Side-chain swaps in an antibody against a Vagococcus acetyltransferase

The target is ribosomal protein S18-alanine N-acetyltransferase from Vagococcus: MVKEIDTNKLGEAFYQISATSFDQGSPWSKEQFISFFNQEHHIHVIAERDNEIAGFLLLSFCYEDSEIELIATSSEYQRSGVGQELMLKGLELLKENEVTRLLLEVRESNEKAQLFYKKIGFKELGRRKKYYHKPQEDALIWHLDL

The starting antibody Fv, heavy chain (HC) then light chain (LC), each numbered sequentially: VH: QVQLQQSGPELVRPGASVKMSCKASGYTSTKYYIHWVKQRPGQALEWIGMIYFNSGSTTLNQKFRGKATLNVDKSSNTAYMQLSSLTSEDSAVYYCARLRAGEAYWGQGTTLTVSS VL: DIQMTQSPASLSASVGETVTITCRASENIFNRLTWYQQKQGKSPQLLVYNADILAEGVPSRFSGSGSGTQFSLKINSLQPEDFGGYFCQHYFSPVLTFGGGTKLEVK

The predicted pose of the binder on its target:
Amino acid sequence: MVKEIDTNKLGEAFYQISATSFDQGSPWSKEQFISFFNQEHHIHVIAERDNEIAGFLLLSFCYEDSEIELIATSSEYQRSGVGQELMLKGLELLKENEVTRLLLEVRESNEKAQLFYKKIGFKELGRRKKYYHKPQEDALIWHLDL
Amino acid sequence: QVQLQQSGPELVRPGASVKMSCKASGYTSTKYYIHWVKQRPGQALEWIGMIYFNSGSTTLNQKFRGKATLNVDKSSNTAYMQLSSLTSEDSAVYYCARLRAGEAYWGQGTTLTVSS
Amino acid sequence: DIQMTQSPASLSASVGETVTITCRASENIFNRLTWYQQKQGKSPQLLVYNADILAEGVPSRFSGSGSGTQFSLKINSLQPEDFGGYFCQHYFSPVLTFGGGTKLEVK
């Protein structure tokens, strides 16, 4: 017997994690998280520590291409392998859906995230000029072939 | 270096079938999709469907179900499309293509003429 | 299916002019939009993907913009090689569909 997940409780948990994980607060509302769970070709990945949600990864795909919509790790569990666990689980799920590439966008100045993605195997694909604000800077478009 | 080479022009009679090929080169794996697209003279492009080369898994535009059949041969890196029960409406240029964000490679097209 | 409405169907302009071509999607496709150029008798060539990212090798006089349901391709300071066909395509979900195209002709 499979227990159905309460999407309202899950949406609240993701909202709370993202509210404390991003400098400007959560980029998504609770309602946006709940909406994400109801869409086809949208995948959410969870990593747990101590029976708590320690982080999440939100992916979307259209036939062979996919994108990271959002990734967040609880401030309590940072540097405990949560980000890598999320990515490895996410990549496996994308491969099962016959996705052939994962894309992401990252601030030009975010050297830590870039090192993390490079170790996983991401490579630079392109750039969006003046994409980010506060401060204004370019977004790097990176990709990983699956 | 990715290249898609399509088979030559076809002239066929109504009611017949035709099979076109699309040979891919410059790939080191089978983990890619081949798309098929129809273009009648002076008209918009129409997406026919796609096939995942690795598994042979296909997705077709419902308009082309029963009309088009997609296949692959991994040993020759070749994708095939068969069109059946041909009519004059099937006269068009048919492209195979590798389509994903930031990367688009198109074959040269195969011209199909269905003439009574 | 998601329908793409492209306008204008034809456009006359002179070398050096700036032109804008638009596409409207029948539903929200976020940024999942590609622009192609197609010269007569030739295969399409990629210009812009994800609505506003220039493909490799595309001159900076081309730019894409928009999101959701409204998108534009802008060509600054037209060059002789820019005349030809242009069309949009969404890749938000199967079926993939194309705009009806815009024929850009020299005045």

All structures and binding effects here are predicted by computation, and none has been measured.

The first mutant is HC Tyr33→His, in CDR-H1, and predicted affinity falls. The tyrosine rests against the target's loop residues Glu64, Glu98 and Thr100 and hydrogen-bonds to the Glu98 backbone. With histidine, the model cannot settle on a reliable complex, so there are no new contacts to compare. The starting design remains the incumbent.

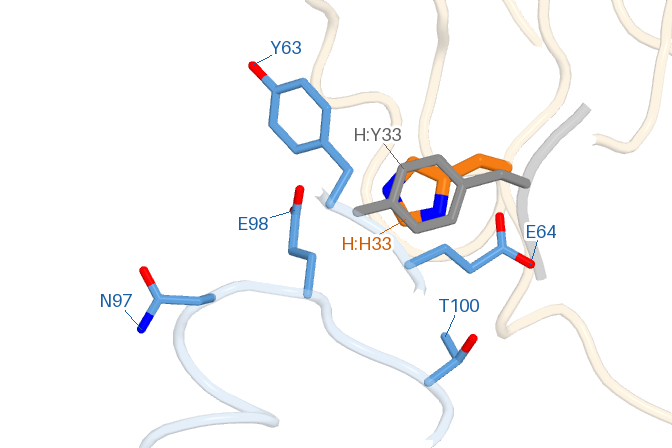
HC Tyr33→His, with the old side chain in gray, the new one in orange, and target residues including Glu64, Glu98 and Thr100 in blue. Throughout, dashed lines are the polar contacts of just the one model drawn; some don't hold up in repeat predictions, and the text doesn't count them.

With LC Asn50→Tyr, in CDR-L2, predicted binding is stronger. Asparagine offers a hydrogen bond to target Glu67. Tyrosine keeps that bond, lies against target Leu103 and uses its backbone to hydrogen-bond with target Arg128. It plausibly suits this patch of strands, where a hydrophobic residue sits among charged ones. This mutant becomes the incumbent.

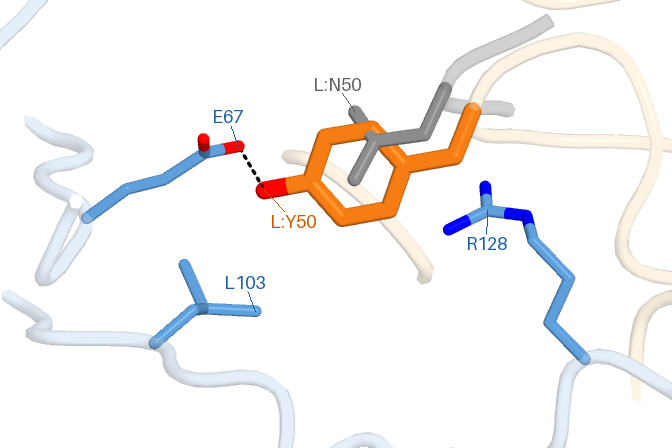
LC Asn50→Tyr beside target Glu67, Leu103 and Arg128.

Pairing LC Tyr50→Ala/Ser93→Asn leaves computed binding about level. Alanine gives up target Glu67 and Leu103 but retains the backbone bond to Arg128, while position 93, in CDR-L3, only grazes target Cys62 before and after. The ring may be less essential than it looks, though the second swap prevents a clean reading. The incumbent keeps its tyrosine.

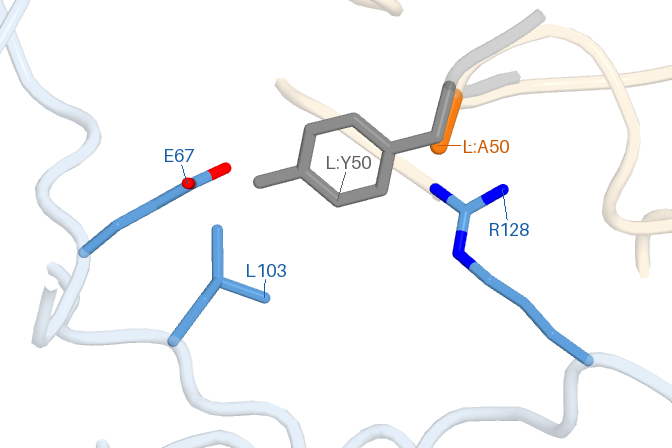
LC Tyr50→Ala with target Glu67, Leu103 and Arg128.

HC Thr59→Val makes no real difference to predicted affinity. Neither side chain at this CDR-H2 position has a lasting contact with the target, so trading a hydroxyl for a methyl probably has little to act on. The swap is not kept.

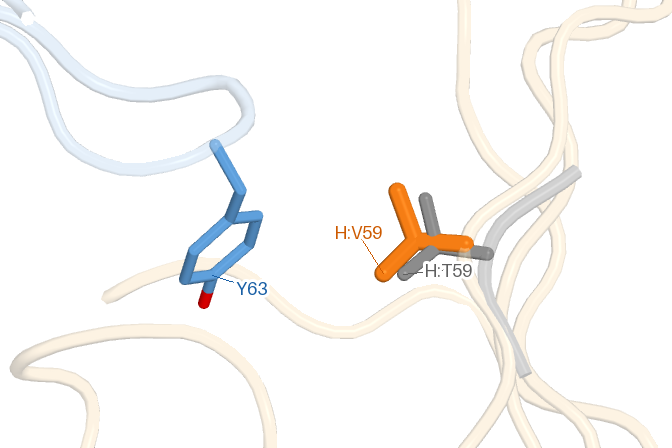
HC Thr59→Val, shown with target Tyr63.

HC Lys31→Asp reverses a charge in CDR-H1, and predicted binding holds steady. Both residues merely brush target Thr100 and Leu146, and neither forms a salt bridge. Small gains elsewhere, including LC Tyr91 against target Tyr63, do not displace the incumbent.

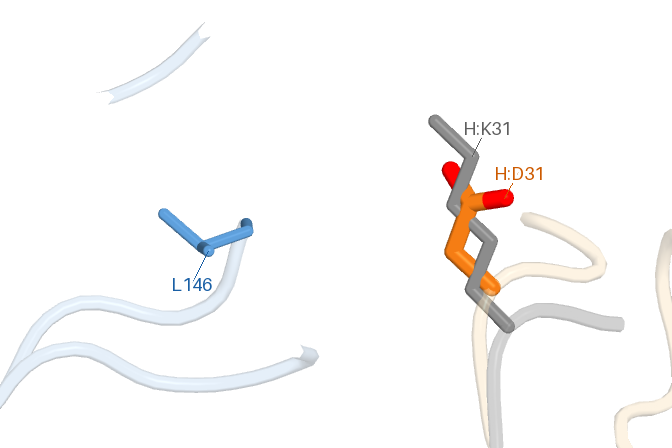
HC Lys31→Asp near target Leu146.

The LC Pro94→Tyr mutant, in CDR-L3, is predicted to bind more weakly. Proline sits against target Tyr63. Tyrosine extends that contact to target His41 and Cys62 and hydrogen-bonds to the Tyr63 backbone, while HC Tyr33 loses touch with target Glu64. With more gained than lost, the contacts do not readily explain the drop. Proline stays.

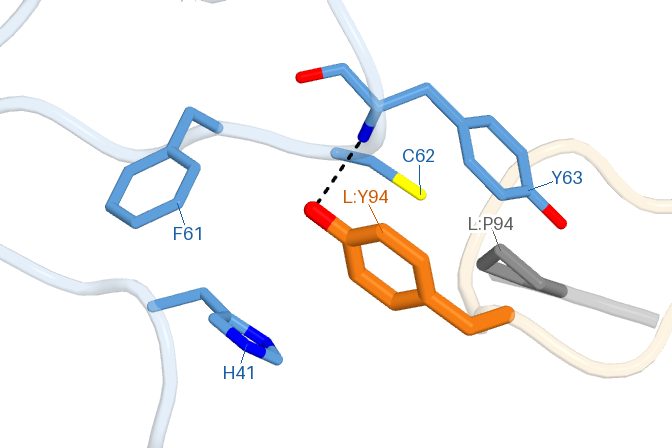
LC Pro94→Tyr among target His41, Phe61, Cys62 and Tyr63.

For HC Arg100→Tyr, in CDR-H3, computed binding goes down sharply. The arginine lies along target Glu64 and Arg101 and forms a salt bridge with Asp145, despite the positive charge of Arg101 close by. The tyrosine mutant yields no trustworthy docked structure. A neutral ring likely cannot replace a long, positive side chain between these acids, and the swap is dropped.

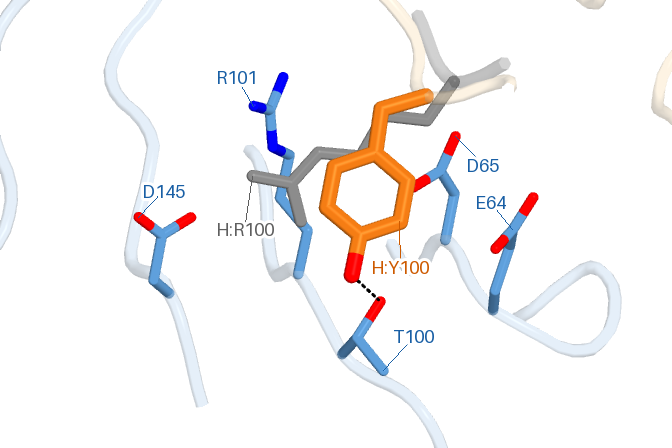
HC Arg100→Tyr with target Glu64, Asp65, Thr100, Arg101 and Asp145.

HC Lys31→Gln is about even with the incumbent by the score. Glutamine skims target Lys95 as well as Thr100 and Leu146, and HC Ala101 loses a backbone bond to target Asp65. Positive, negative and neutral residues all fare alike at this peripheral position, and lysine remains.

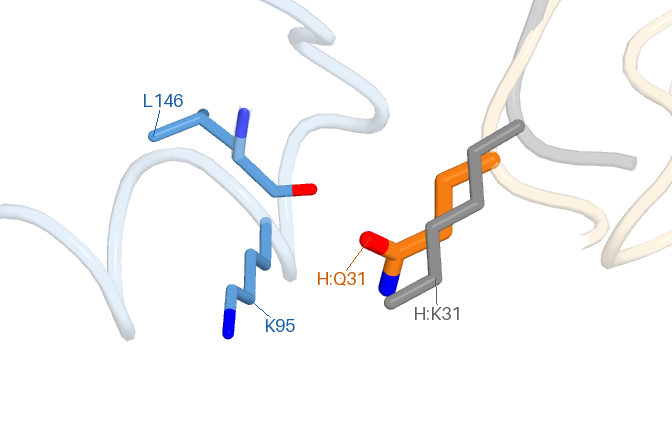
HC Lys31→Gln near target Lys95 and Leu146.

Predicted affinity rises with HC Ala101→Val, in CDR-H3. Alanine holds target Asp65 and Arg101 through its own backbone hydrogen bonds. Valine preserves these and adds side-chain contact with Asp65 and Leu103, while LC Tyr50 picks up target Ile141. A compact, branched side chain appears to fill spare room over the strands without disturbing the backbone. This is the new incumbent, carrying LC Tyr50 and HC Val101.

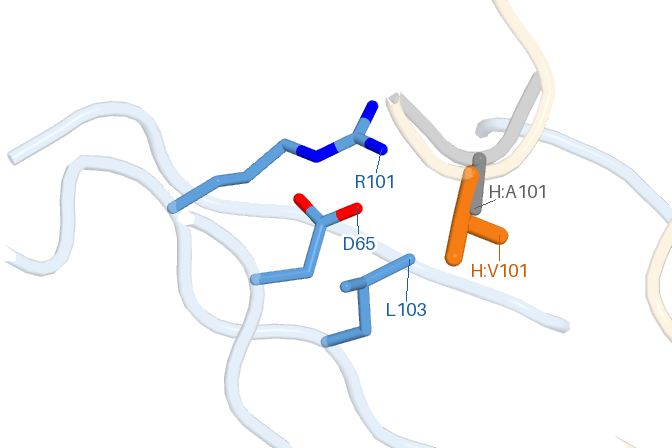
HC Ala101→Val against target Asp65, Arg101 and Leu103.

With HC Val101→Tyr, predicted binding is much weaker. Tyrosine keeps valine's contacts and reaches target Glu67 too. Elsewhere, though, HC Tyr33 trades target Glu98 for Tyr63, and HC Tyr52 loses target Thr100. The large ring may be accommodated only by loosening the heavy chain's grip on that loop. Valine stays.

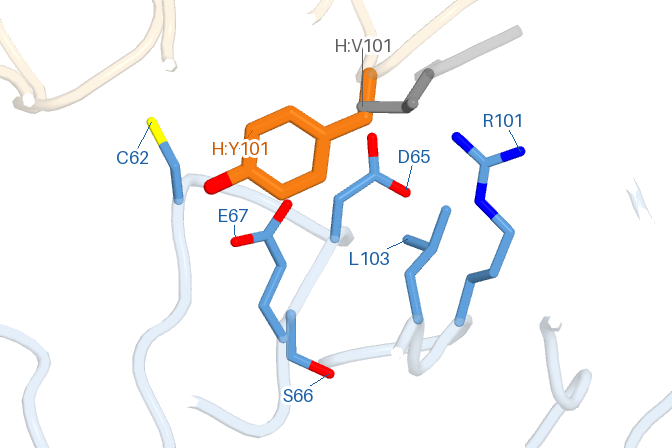
HC Val101→Tyr with target residues including Asp65, Glu67, Arg101 and Leu103.

LC Tyr49→His, a framework swap just before CDR-L2, sends computed binding far down. Tyrosine leans on target Leu125, whereas histidine makes no persistent contact with the target, and HC Tyr33 also loses its packing against target Glu98. The smaller, more polar ring seems a poor partner for leucine, and it is discarded.

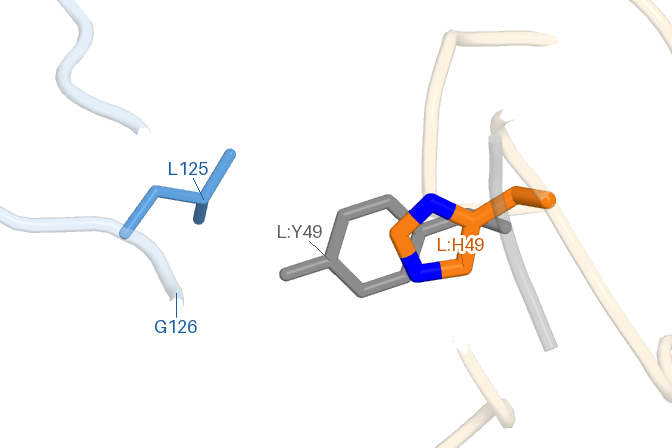
LC Tyr49→His beside target Leu125 and Gly126.

The LC Tyr49→Asn mutant is predicted to bind far more weakly than the incumbent. Asparagine also fails to hold target Leu125, this time with no other contacts changing. Together, the two swaps suggest that this framework position needs tyrosine's reach and hydrophobic surface, so it is retained.

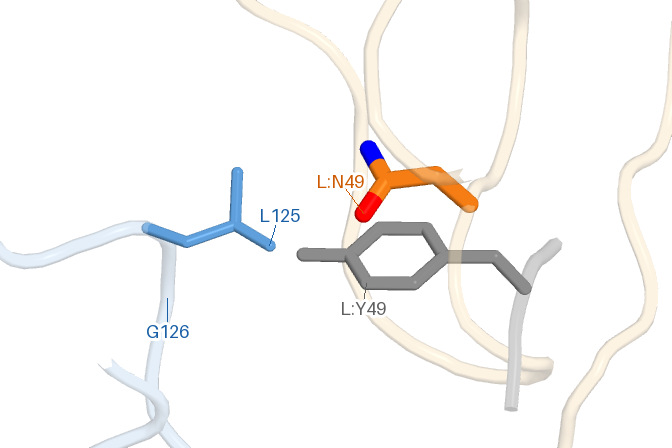
LC Tyr49→Asn beside target Leu125 and Gly126.

Predicted affinity falls steeply with LC Tyr50→Arg. Arginine forms salt bridges with target Glu67, Glu69 and Glu105, but it gives up Leu103, Ile141 and the backbone bond to Arg128, whose positive charge now lies close to its own. The antibody shifts on the target, and HC Tyr33 and Tyr52 lose Glu98 and Thr100, respectively. Since the alanine-containing mutant was tolerated, the charge and displacement are likelier culprits than the missing ring. The incumbent stands.

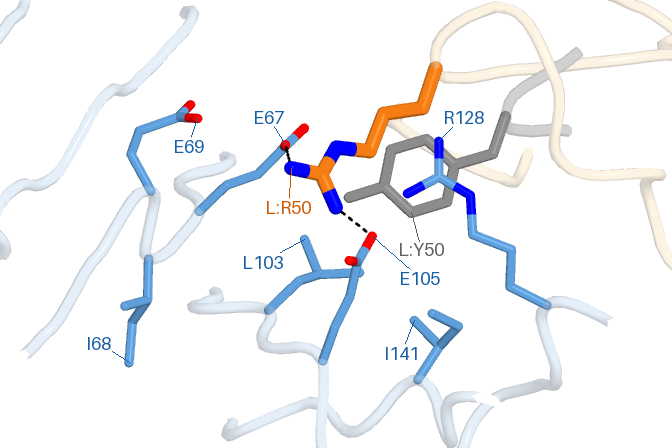
LC Tyr50→Arg amid target residues including Glu67, Glu69, Leu103, Glu105 and Arg128.

LC Asn31→Asp, in CDR-L1, leaves predicted binding essentially unchanged. Asparagine hardly meets target Glu105 and Arg128. Aspartate makes a salt bridge with Arg128 but sits near the negative Glu105, and LC Asp52 and Ile53 lose some of their packing on the target. The gains and costs may cancel, and the swap is left behind.

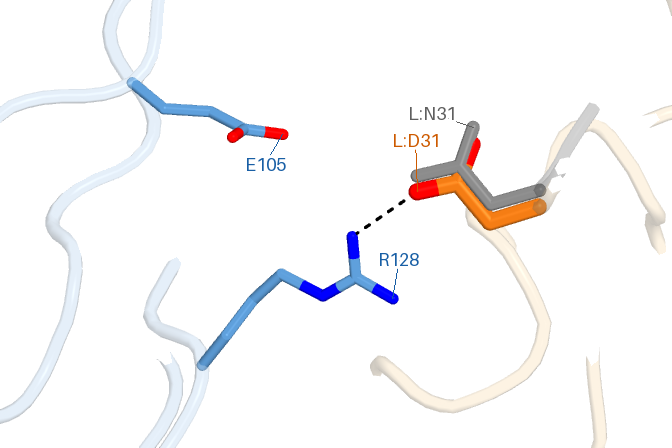
LC Asn31→Asp with target Glu105 and Arg128.

With HC Arg100→Glu, computed binding goes down by a wide margin. Glutamate turns the like-charge encounter with target Arg101 into a salt bridge, but forfeits arginine's bridges to target Glu64 and Asp145. HC Arg98 loses its bridge to Glu64 as well. As the tyrosine swap also suggests, pairing with the acids seems to matter more than avoiding target Arg101. Arginine is kept.

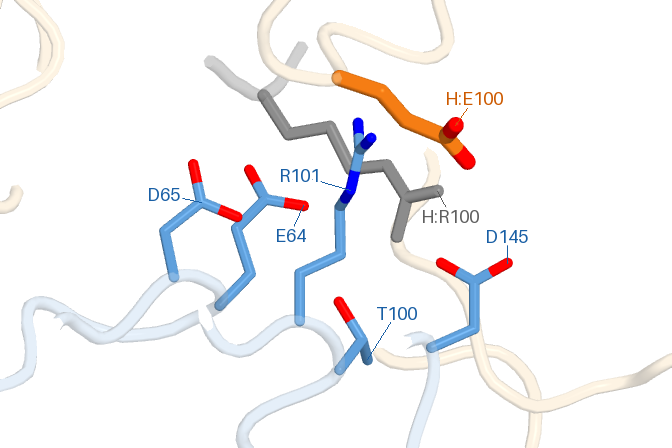
HC Arg100→Glu with target Glu64, Asp65, Thr100, Arg101 and Asp145.

The double mutant HC Tyr32→Asp/LC Tyr91→Val is predicted to bind about as tightly as the incumbent. In CDR-H1, a marginal tyrosine gives way to a negative charge near target Glu64, which loses its salt bridge to HC Arg98 but gains a hydrogen bond from HC His35. In CDR-L3, valine touches target Tyr63 just as tyrosine does. The separate effects cannot be untangled, and neither swap is carried forward.

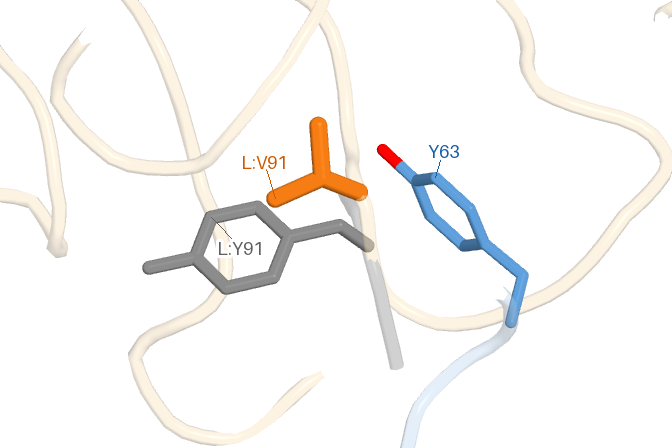
LC Tyr91→Val next to target Tyr63.

HC Tyr33→His/Phe53→Gly is predicted to bind more tightly. Histidine keeps the contact with target Glu64 and the hydrogen bond to the Glu98 backbone. It gives up packing on Glu98 and Thr100, but gains Tyr63 and a bond from its own backbone to Glu64. Position 53, in CDR-H2, stays clear of the target as either residue.

The same histidine lowered predicted affinity when made alone in the starting design. Glycine might let the neighboring loops settle differently, but LC Tyr50 and HC Val101 are also present now, so neither new swap can take the credit alone. Both are kept.

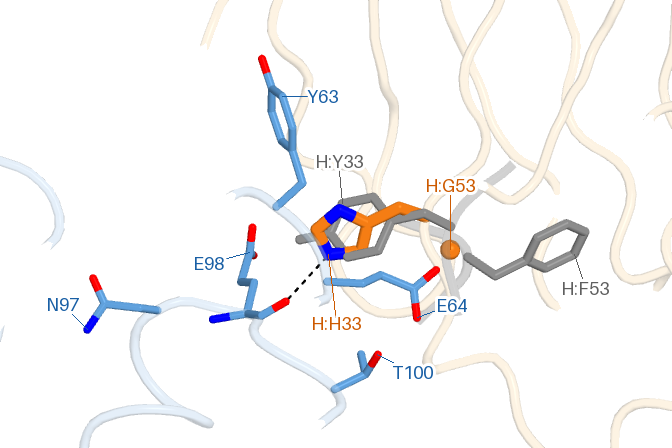
HC Tyr33→His/Phe53→Gly with target Tyr63, Glu64, Asn97, Glu98 and Thr100.

This mutant is the best design overall, with a confidently modelled interface and far stronger predicted binding than the start. It combines HC Tyr33→His/Phe53→Gly/Ala101→Val with LC Asn50→Tyr.

Its sequence is: VH: QVQLQQSGPELVRPGASVKMSCKASGYTSTKYHIHWVKQRPGQALEWIGMIYGNSGSTTLNQKFRGKATLNVDKSSNTAYMQLSSLTSEDSAVYYCARLRVGEAYWGQGTTLTVSS VL: DIQMTQSPASLSASVGETVTITCRASENIFNRLTWYQQKQGKSPQLLVYYADILAEGVPSRFSGSGSGTQFSLKINSLQPEDFGGYFCQHYFSPVLTFGGGTKLEVK

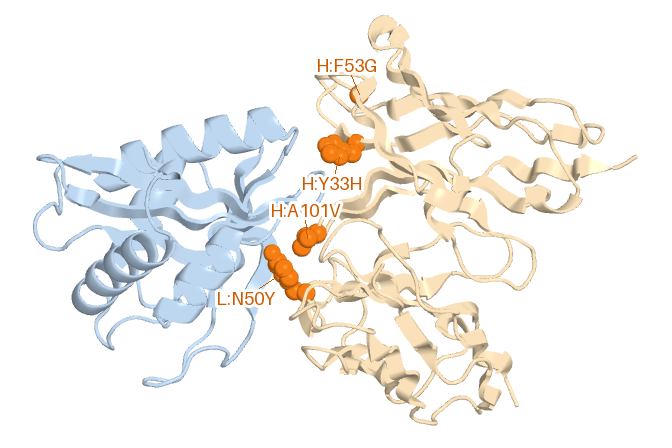
The whole final complex, with the target in pale blue, the antibody in pale orange and the side chains that differ from the start as orange spheres.

For this target, the predictions favor a long, positive side chain at HC 100, where arginine bridges target Glu64 and Asp145, and a compact hydrophobic one at HC 101, where valine meets target Asp65 and Leu103. They favor tyrosine at LC 49 against target Leu125. Tyrosine also serves at LC 50, across target Glu67, Leu103 and Ile141, although alanine is tolerated there in a double mutant. Histidine at HC 33 is favored only in the company of the other retained swaps.

In the final model, target Tyr63 is cradled by HC His33, His35, Trp47 and Met50 and by LC Pro94 and Leu96. HC Ser55 and Ser57 hydrogen-bond to target Glu98. Further salt bridges join HC Arg98 to target Glu64, HC Glu103 to target Arg101, LC Arg32 to target Glu67 and Glu69, and LC Asp52 to target Arg128, though most of these supporting positions were never varied.

The predictions argue against bulky rings at HC 101 and LC 94, a neutral ring or an acid at HC 100, smaller polar residues at LC 49, and arginine at LC 50. Swaps at the fringe, such as HC 31, HC 59 and LC 31, offer little. An added contact or salt bridge is a poor bargain in these models when it costs the heavy chain its hold on the target's loops.